Researcher: A tyrosine on a target loop meets both helices of our 64-residue minibinder. The target is a putative gamma-glutamylcyclotransferase from Sordariomycetes.

Target sequence: MAASSQPRPLFVYGTLRALPLLAWALTGDATKISTVEAFVHPAKVSGYARYTVNYRDYPAVIKKDDHEVDGFILLLETKSQRKKLDDFEGDLYTPTAILATLDDGTTMEADIYLWGGDFEALSTEPWELDTFIKERLEDWLDLFEGMELVGESDTE

Starting binder: PSAEERAFFERFIEVLRRNFERILAKTDDEGEREYIRQELQELVEEARERFERDEFKPEDYHHI

Computed backbone of the complex, before any changes:
Amino acid sequence: MAASSQPRPLFVYGTLRALPLLAWALTGDATKISTVEAFVHPAKVSGYARYTVNYRDYPAVIKKDDHEVDGFILLLETKSQRKKLDDFEGDLYTPTAILATLDDGTTMEADIYLWGGDFEALSTEPWELDTFIKERLEDWLDLFEGMELVGESDTE
Amino acid sequence: PSAEERAFFERFIEVLRRNFERILAKTDDEGEREYIRQELQELVEEARERFERDEFKPEDYHHI
Repeated sequence: MAASSQPRPLFVYGTLRALPLLAWALTGDATKISTVEAFVHPAKVSGYARYTVNYRDYPAVIKKDDHEVDGFILLLETKSQRKKLDDFEGDLYTPTAILATLDDGTTMEADIYLWGGDFEALSTEPWELDTFIKERLEDWLDLFEGMELVGESDTE
Repeated sequence: PSAEERAFFERFIEVLRRNFERILAKTDDEGEREYIRQELQELVEEARERFERDEFKPEDYHHI
């Protein structure tokens, strides 16, 4: 029987796909890419579309028929890791259950951070991970260097 | 707010400003450029008001 304390799988589709940012978010050290790669499983989710949030570096996902979003399923090990991400996303995004398709064709139930703000805040332009990595990632990592994300104790 | 908190806040605002500068550099239409400048000004003014009231939260302005 699997341990009941493990968090639900989490589908990420935006800036967390930049592995140095994922490493920082989960470990506090952006160089621990190999450590976080173990959690990452490429996947797709149908019935949703990803758009840039106006004048921001990050995207949002909304429900949209006939569209598909590529991303990663994160199989996190602890509720503390999950809470760190949930708290950083805040109230603007709502974790929502979805069915993801992995590269081998199997499916997995997961949570997605669904846009909870005004749709007028979304651009019609697609959000591009490569552009974020090349042009913006370093600024955000340099800024976050002094922050710590606070998780939840696994013994609570 | 403390001096260290103010230093972080000013760095945070500069990161946001650099994104708007990138967008402006790719935008030729003067009407669009004016909207972009107004959006940045309103964002910075709101963030600074929250900061001075000890209500500033980075997660209101960036998500992962």

Modeller: The structures and effects on binding are all computed predictions, not measurements. That tyrosine is Y55. The binder's first helix also lies along the target's helix from E135 to F144, and its tail reaches the target's T15 and E89. Each variant changes the parent, the best binder so far.

Researcher: The binder's I36, in helix 2, grazes target Y55. Does predicted binding survive I36T intact?

Modeller: No, it weakens greatly, and no reliable pose emerges. Threonine is smaller and more polar, so it may give less support to the packing around Y55.

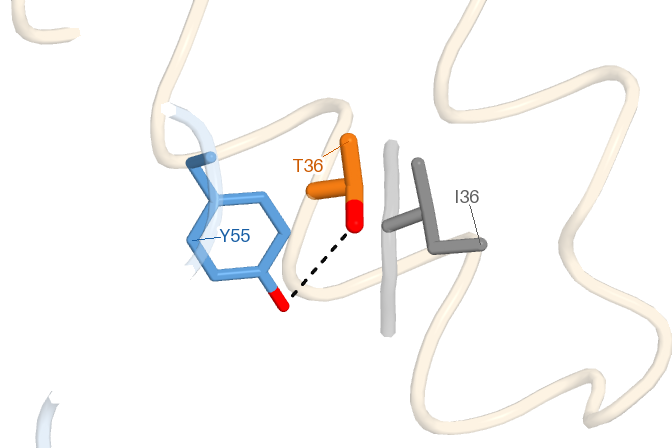
I36T near target Y55, with the old side chain gray, the new one orange and the target's residues blue. Here and below, any dashes link polar atoms that lie close in one sampled model; the text goes by what most predictions agree on, which may be fewer bonds.

Researcher: V15, in helix 1, touches the target's D139, W140 and L143, while the terminal I64 touches its L16, F88 and E89. Is looser binding expected after V15A with I64V?

Modeller: Yes, far looser, with no dependable placement. Both replacements trim hydrophobic side chains, which probably costs packing, but neither can be blamed alone.

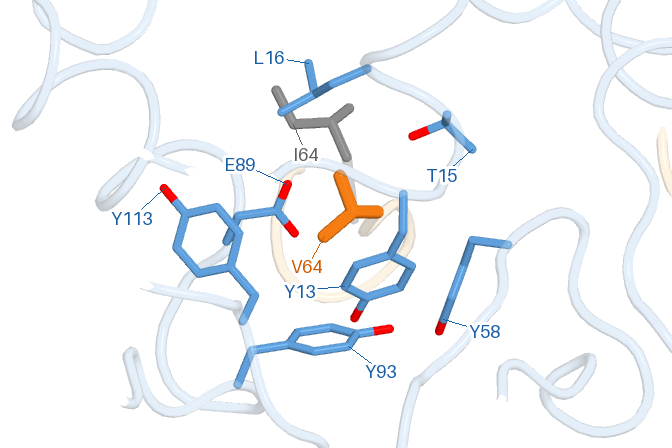
I64V among target residues including T15, L16 and E89.

Researcher: I23, in helix 1, rests against target Y55. How would I23E change engagement?

Modeller: It sharply weakens predicted engagement, leaving the pose uncertain. A carboxylate is probably a poor substitute for hydrocarbon against that ring.

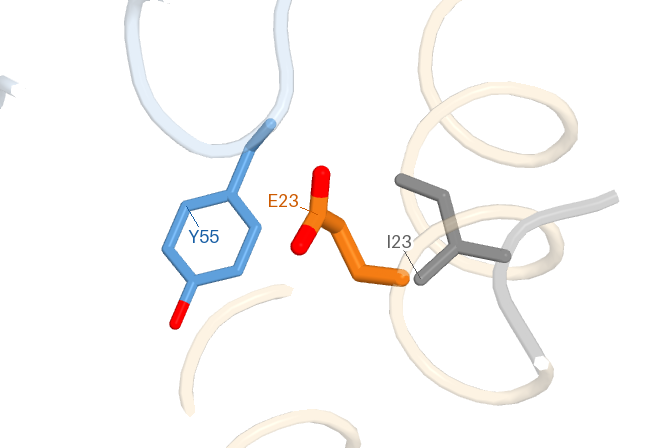
I23E beside target Y55.

Researcher: F20, a turn earlier, also meets Y55. Does modelled binding survive F20M?

Modeller: No, it weakens greatly, and the binder cannot be placed reliably. Methionine is still hydrophobic, which suggests that the flat, rigid ring matters.

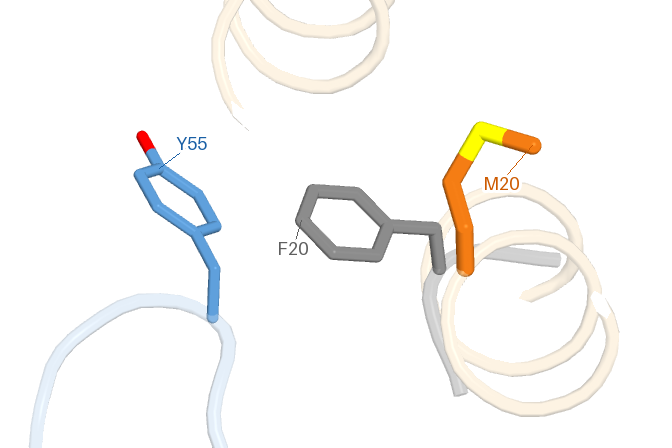
F20M beside target Y55.

Researcher: R11, in helix 1, hydrogen-bonds to the backbone of target D142 and touches L143. Will the target be bound less tightly after R11K?

Modeller: Yes, less tightly, by prediction. Lysine keeps both interactions and also leans on D142, so the contacts don't explain the loss.

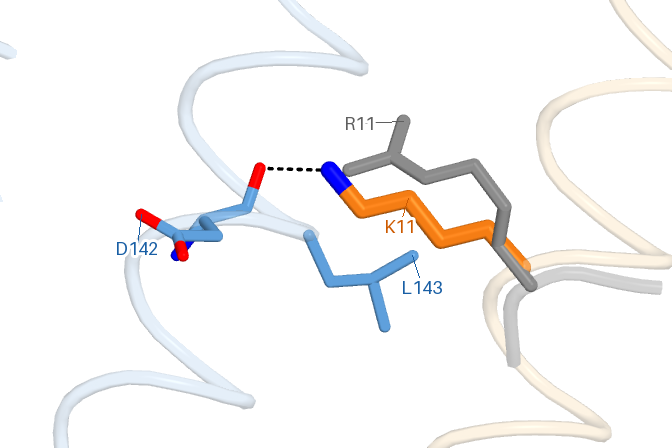
R11K with target D142 and L143.

Researcher: R18, further along, forms a salt bridge with target D139 near the positive R136. What would R18N do to engagement?

Modeller: It leaves predicted engagement about unchanged, and the parent stays. Asparagine hydrogen-bonds to D139, and reduced repulsion may offset the lost salt bridge.

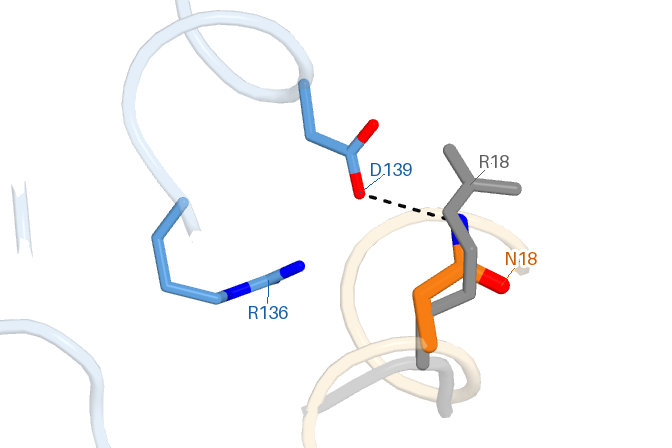
R18N with target R136 and D139.

Researcher: R22, in helix 1, forms salt bridges with the target's D57 and E135 but lies against its R136. Does binding survive R22L?

Modeller: Yes, and it is predicted to improve, so this becomes the parent. Leucine only brushes E135 and R136. The binder's N19 switches its hydrogen bond from Y55's backbone to R136, and its E59 meets target F88. Removing a positive charge beside R136 may outweigh the lost bridges.

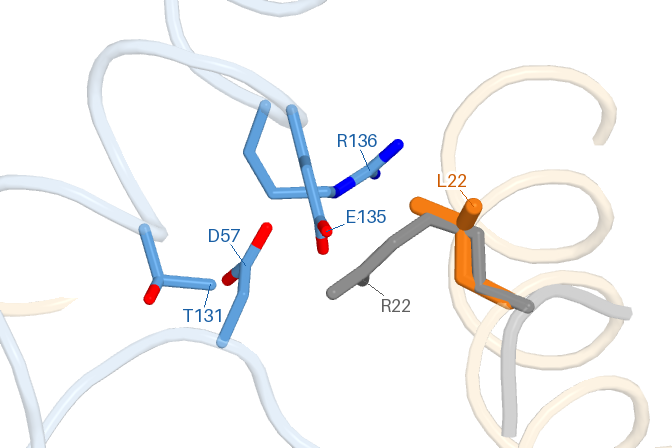
R22L with target D57, E135 and R136.

Researcher: Y35, in helix 2, leans on target Y55. Is the target expected to be held less tightly after Y35H?

Modeller: No, about equally tightly, and the replacement isn't kept. Histidine hydrogen-bonds to Y55, perhaps compensating for lost packing.

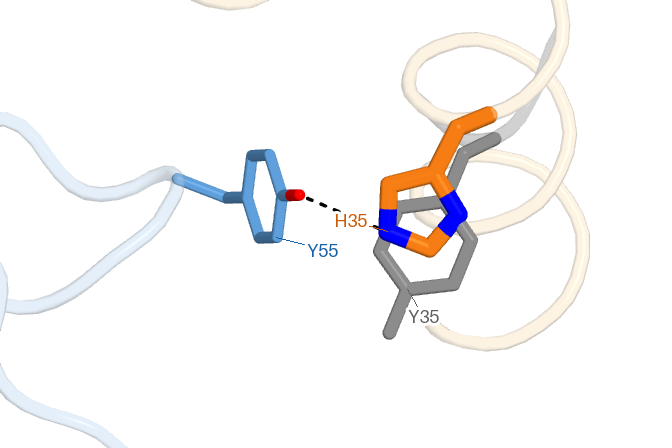
Y35H beside target Y55.

Researcher: N19, in helix 1, touches target D57 and hydrogen-bonds to R136. How would N19F change engagement?

Modeller: Predicted engagement falls steeply, with no trustworthy pose. Phenylalanine cannot make that bond and may crowd this polar spot.

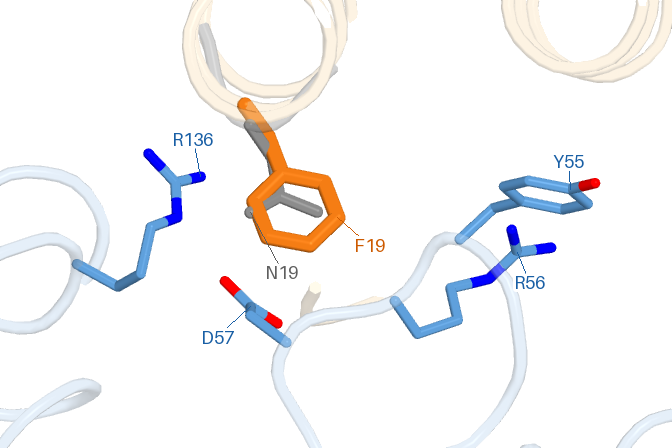
N19F laid onto the parent's pose, with target Y55, R56, D57 and R136.

Researcher: In this parent, helix 2's I36 rests on target Y55. Does predicted binding survive I36L intact?

Modeller: No, it weakens greatly, although leucine still meets Y55. The contacts don't explain this; isoleucine's branching may matter.

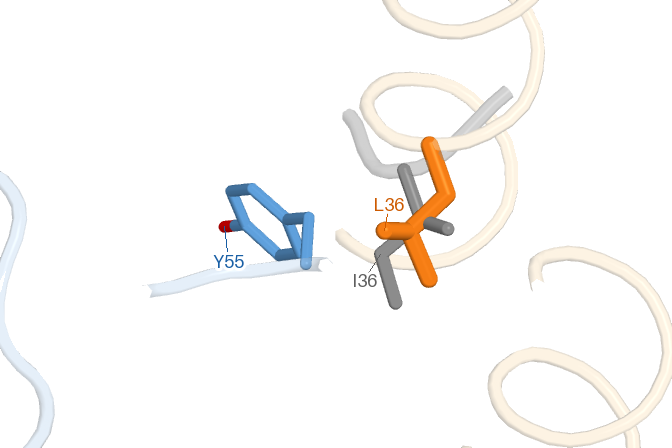
I36L beside target Y55.

Researcher: Y61, in the tail, skims the target's R56 and Y58. Will binding be looser after Y61M?

Modeller: Yes, far looser in the prediction. Methionine meets target L143 instead. Despite gains elsewhere, the binder's L16, E59 and H63 lose the target's W140, F88 and Y58, respectively. The tyrosine may help position the tail.

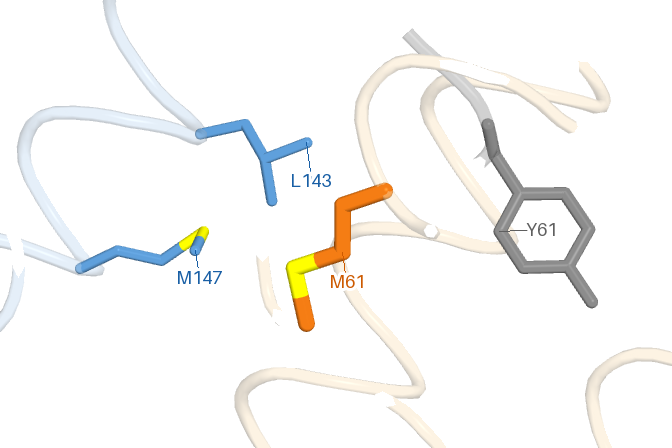
Y61M with target L143 and M147, the parent laid onto the new pose.

Researcher: E59, also in the tail, touches target F88. How would E59M affect engagement?

Modeller: It weakens modelled engagement. Methionine reaches target V150 and the pose shifts, with the binder's F12 and V15 leaving W140. The new hydrophobic contact may draw the binder into a poorer fit.

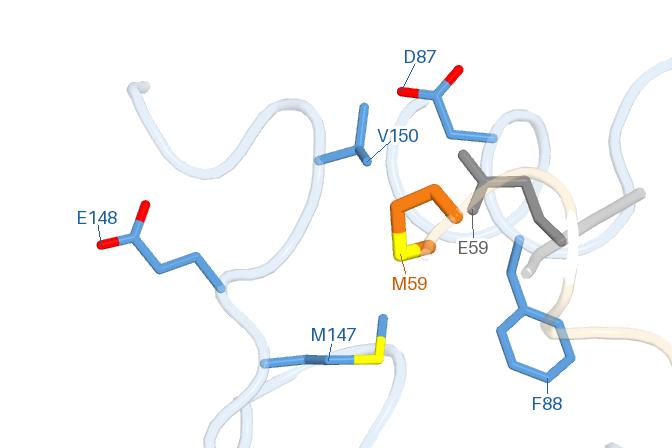
E59M with target residues including F88 and V150.

Researcher: Back at the binder's I36, against Y55, does predicted binding survive I36Y?

Modeller: No, it weakens greatly. Tyrosine still touches Y55, but the binder's N19 bonds to Y55's backbone instead of R136, and its L16 and L43 lose target W140 and R56. The larger ring may displace the helices.

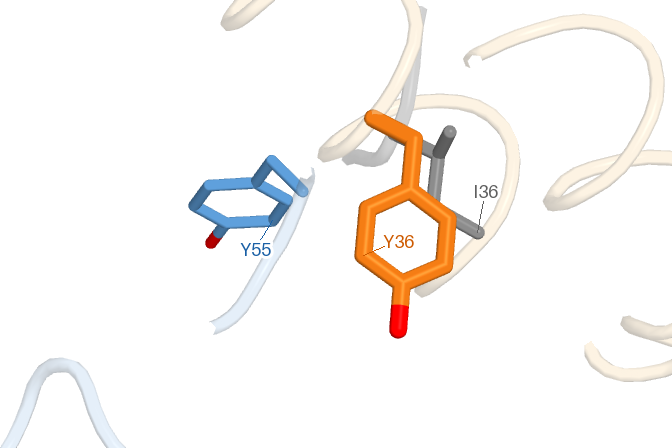
I36Y beside target Y55.

Researcher: F12 and V15, in helix 1, both contact the target's W140 and L143. Is a looser hold expected after F12E with V15T?

Modeller: Yes, far looser, without a credible pose. Polar groups probably suit this hydrophobic patch poorly, though the replacements' effects cannot be separated.

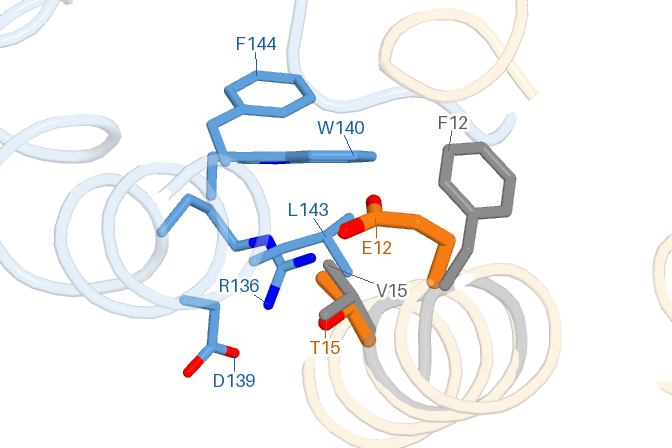
F12E and V15T laid onto the parent's pose, near target D139, W140 and L143.

Researcher: The tail's H62 sits among target F88, W140 and F144. How would H62F change engagement?

Modeller: It strengthens predicted engagement and is carried forward. Phenylalanine keeps those neighbours and adds L143, although the binder's F12, V15 and L16 lose W140. A nonpolar ring probably suits this aromatic cluster better.

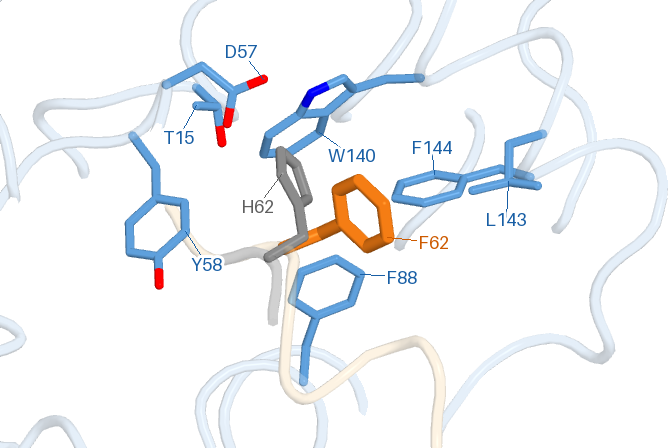
H62F with target F88, W140, L143 and F144.

Researcher: L22, in helix 1, now rests on target E135. Does modelled binding survive L22W intact?

Modeller: No, it weakens. Tryptophan touches D57, E135 and R136 and hydrogen-bonds to E135, but the binder's V15 and N19 lose their hydrogen bonds to R136. Its bulk probably disturbs that arrangement.

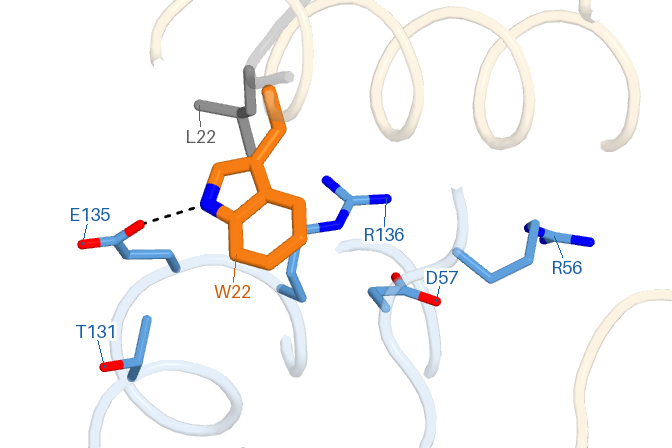
L22W with target D57, E135 and R136.

Researcher: F8, in helix 1, touches target L143, G146 and M147, and the terminal I64 touches target L16, E89 and Y113. Will the target be bound less tightly after F8H with I64Q?

Modeller: No, more tightly by prediction, making this the parent. H8 hydrogen-bonds to L143's backbone. Q64 nestles against the target's V12, Y13, G14 and L16 and bonds to the backbone of Y13 and G14, while its own backbone bonds to T15 and E89. Satisfying backbone polar groups probably helps, but neither replacement earns the credit alone.

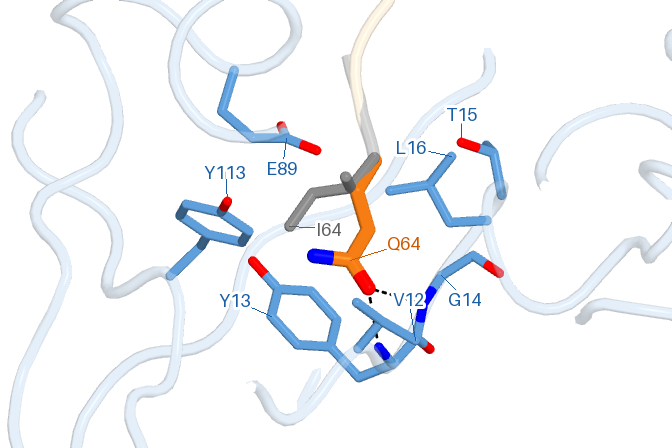
I64Q with target V12, Y13, G14, T15, L16 and E89.

Researcher: The tail's H63 lies against target Y58, E89 and Y93, with hydrogen bonds to T15, F88 and E89. How would H63N change engagement?

Modeller: It weakens predicted engagement. Asparagine keeps the hydrogen bonds but loses the packing against E89, and the binder's Q64 leaves target L16. The ring probably fills this space better.

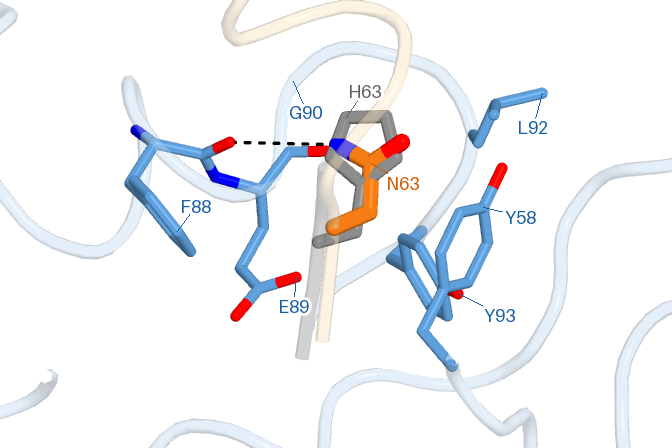
H63N with target Y58, F88, E89 and Y93.

Researcher: Which design comes out best?

Modeller: The one carrying F8H, R22L, H62F and I64Q. Its interface is confidently modelled, and its predicted binding is far better than the starting binder's.

Its sequence is: PSAEERAHFERFIEVLRRNFELILAKTDDEGEREYIRQELQELVEEARERFERDEFKPEDYFHQ

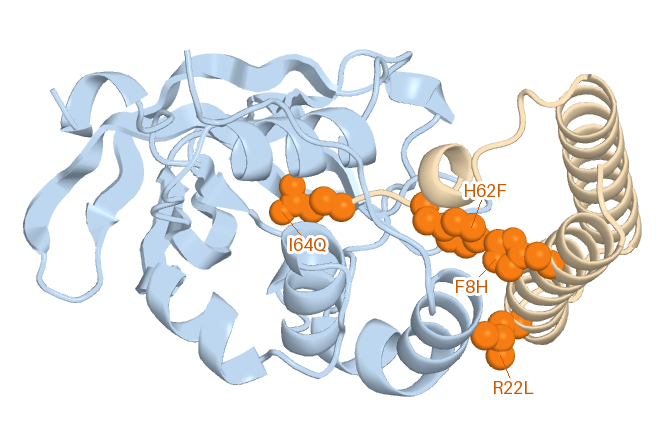
The whole final complex, with the target pale blue, the binder pale orange and side chains that differ from the start as orange spheres.

Researcher: What does this target want from a binder?

Modeller: Around target Y55, the predictions favor precisely shaped hydrophobic side chains: the binder's F20, I23 and I36. Near target R136, they favor a small hydrogen-bonding residue at 19 and a moderate, uncharged one at 22. Along the target's D139 to L143, they favor keeping the binder's R11, and probably its nonpolar F12 and V15, which change only in paired replacements.

In the binder's tail, they favor keeping E59 and Y61, with phenylalanine at 62 against the target's W140, L143 and F144, and histidine at 63 for both packing and hydrogen bonds. Backbone-bonding Q64 and H8 are favored as a pair.

They argue against charge at 23, large rings at 19, 22 or 36, and assuming that a similar side chain will do, since even F20M and I36L carry large predicted costs.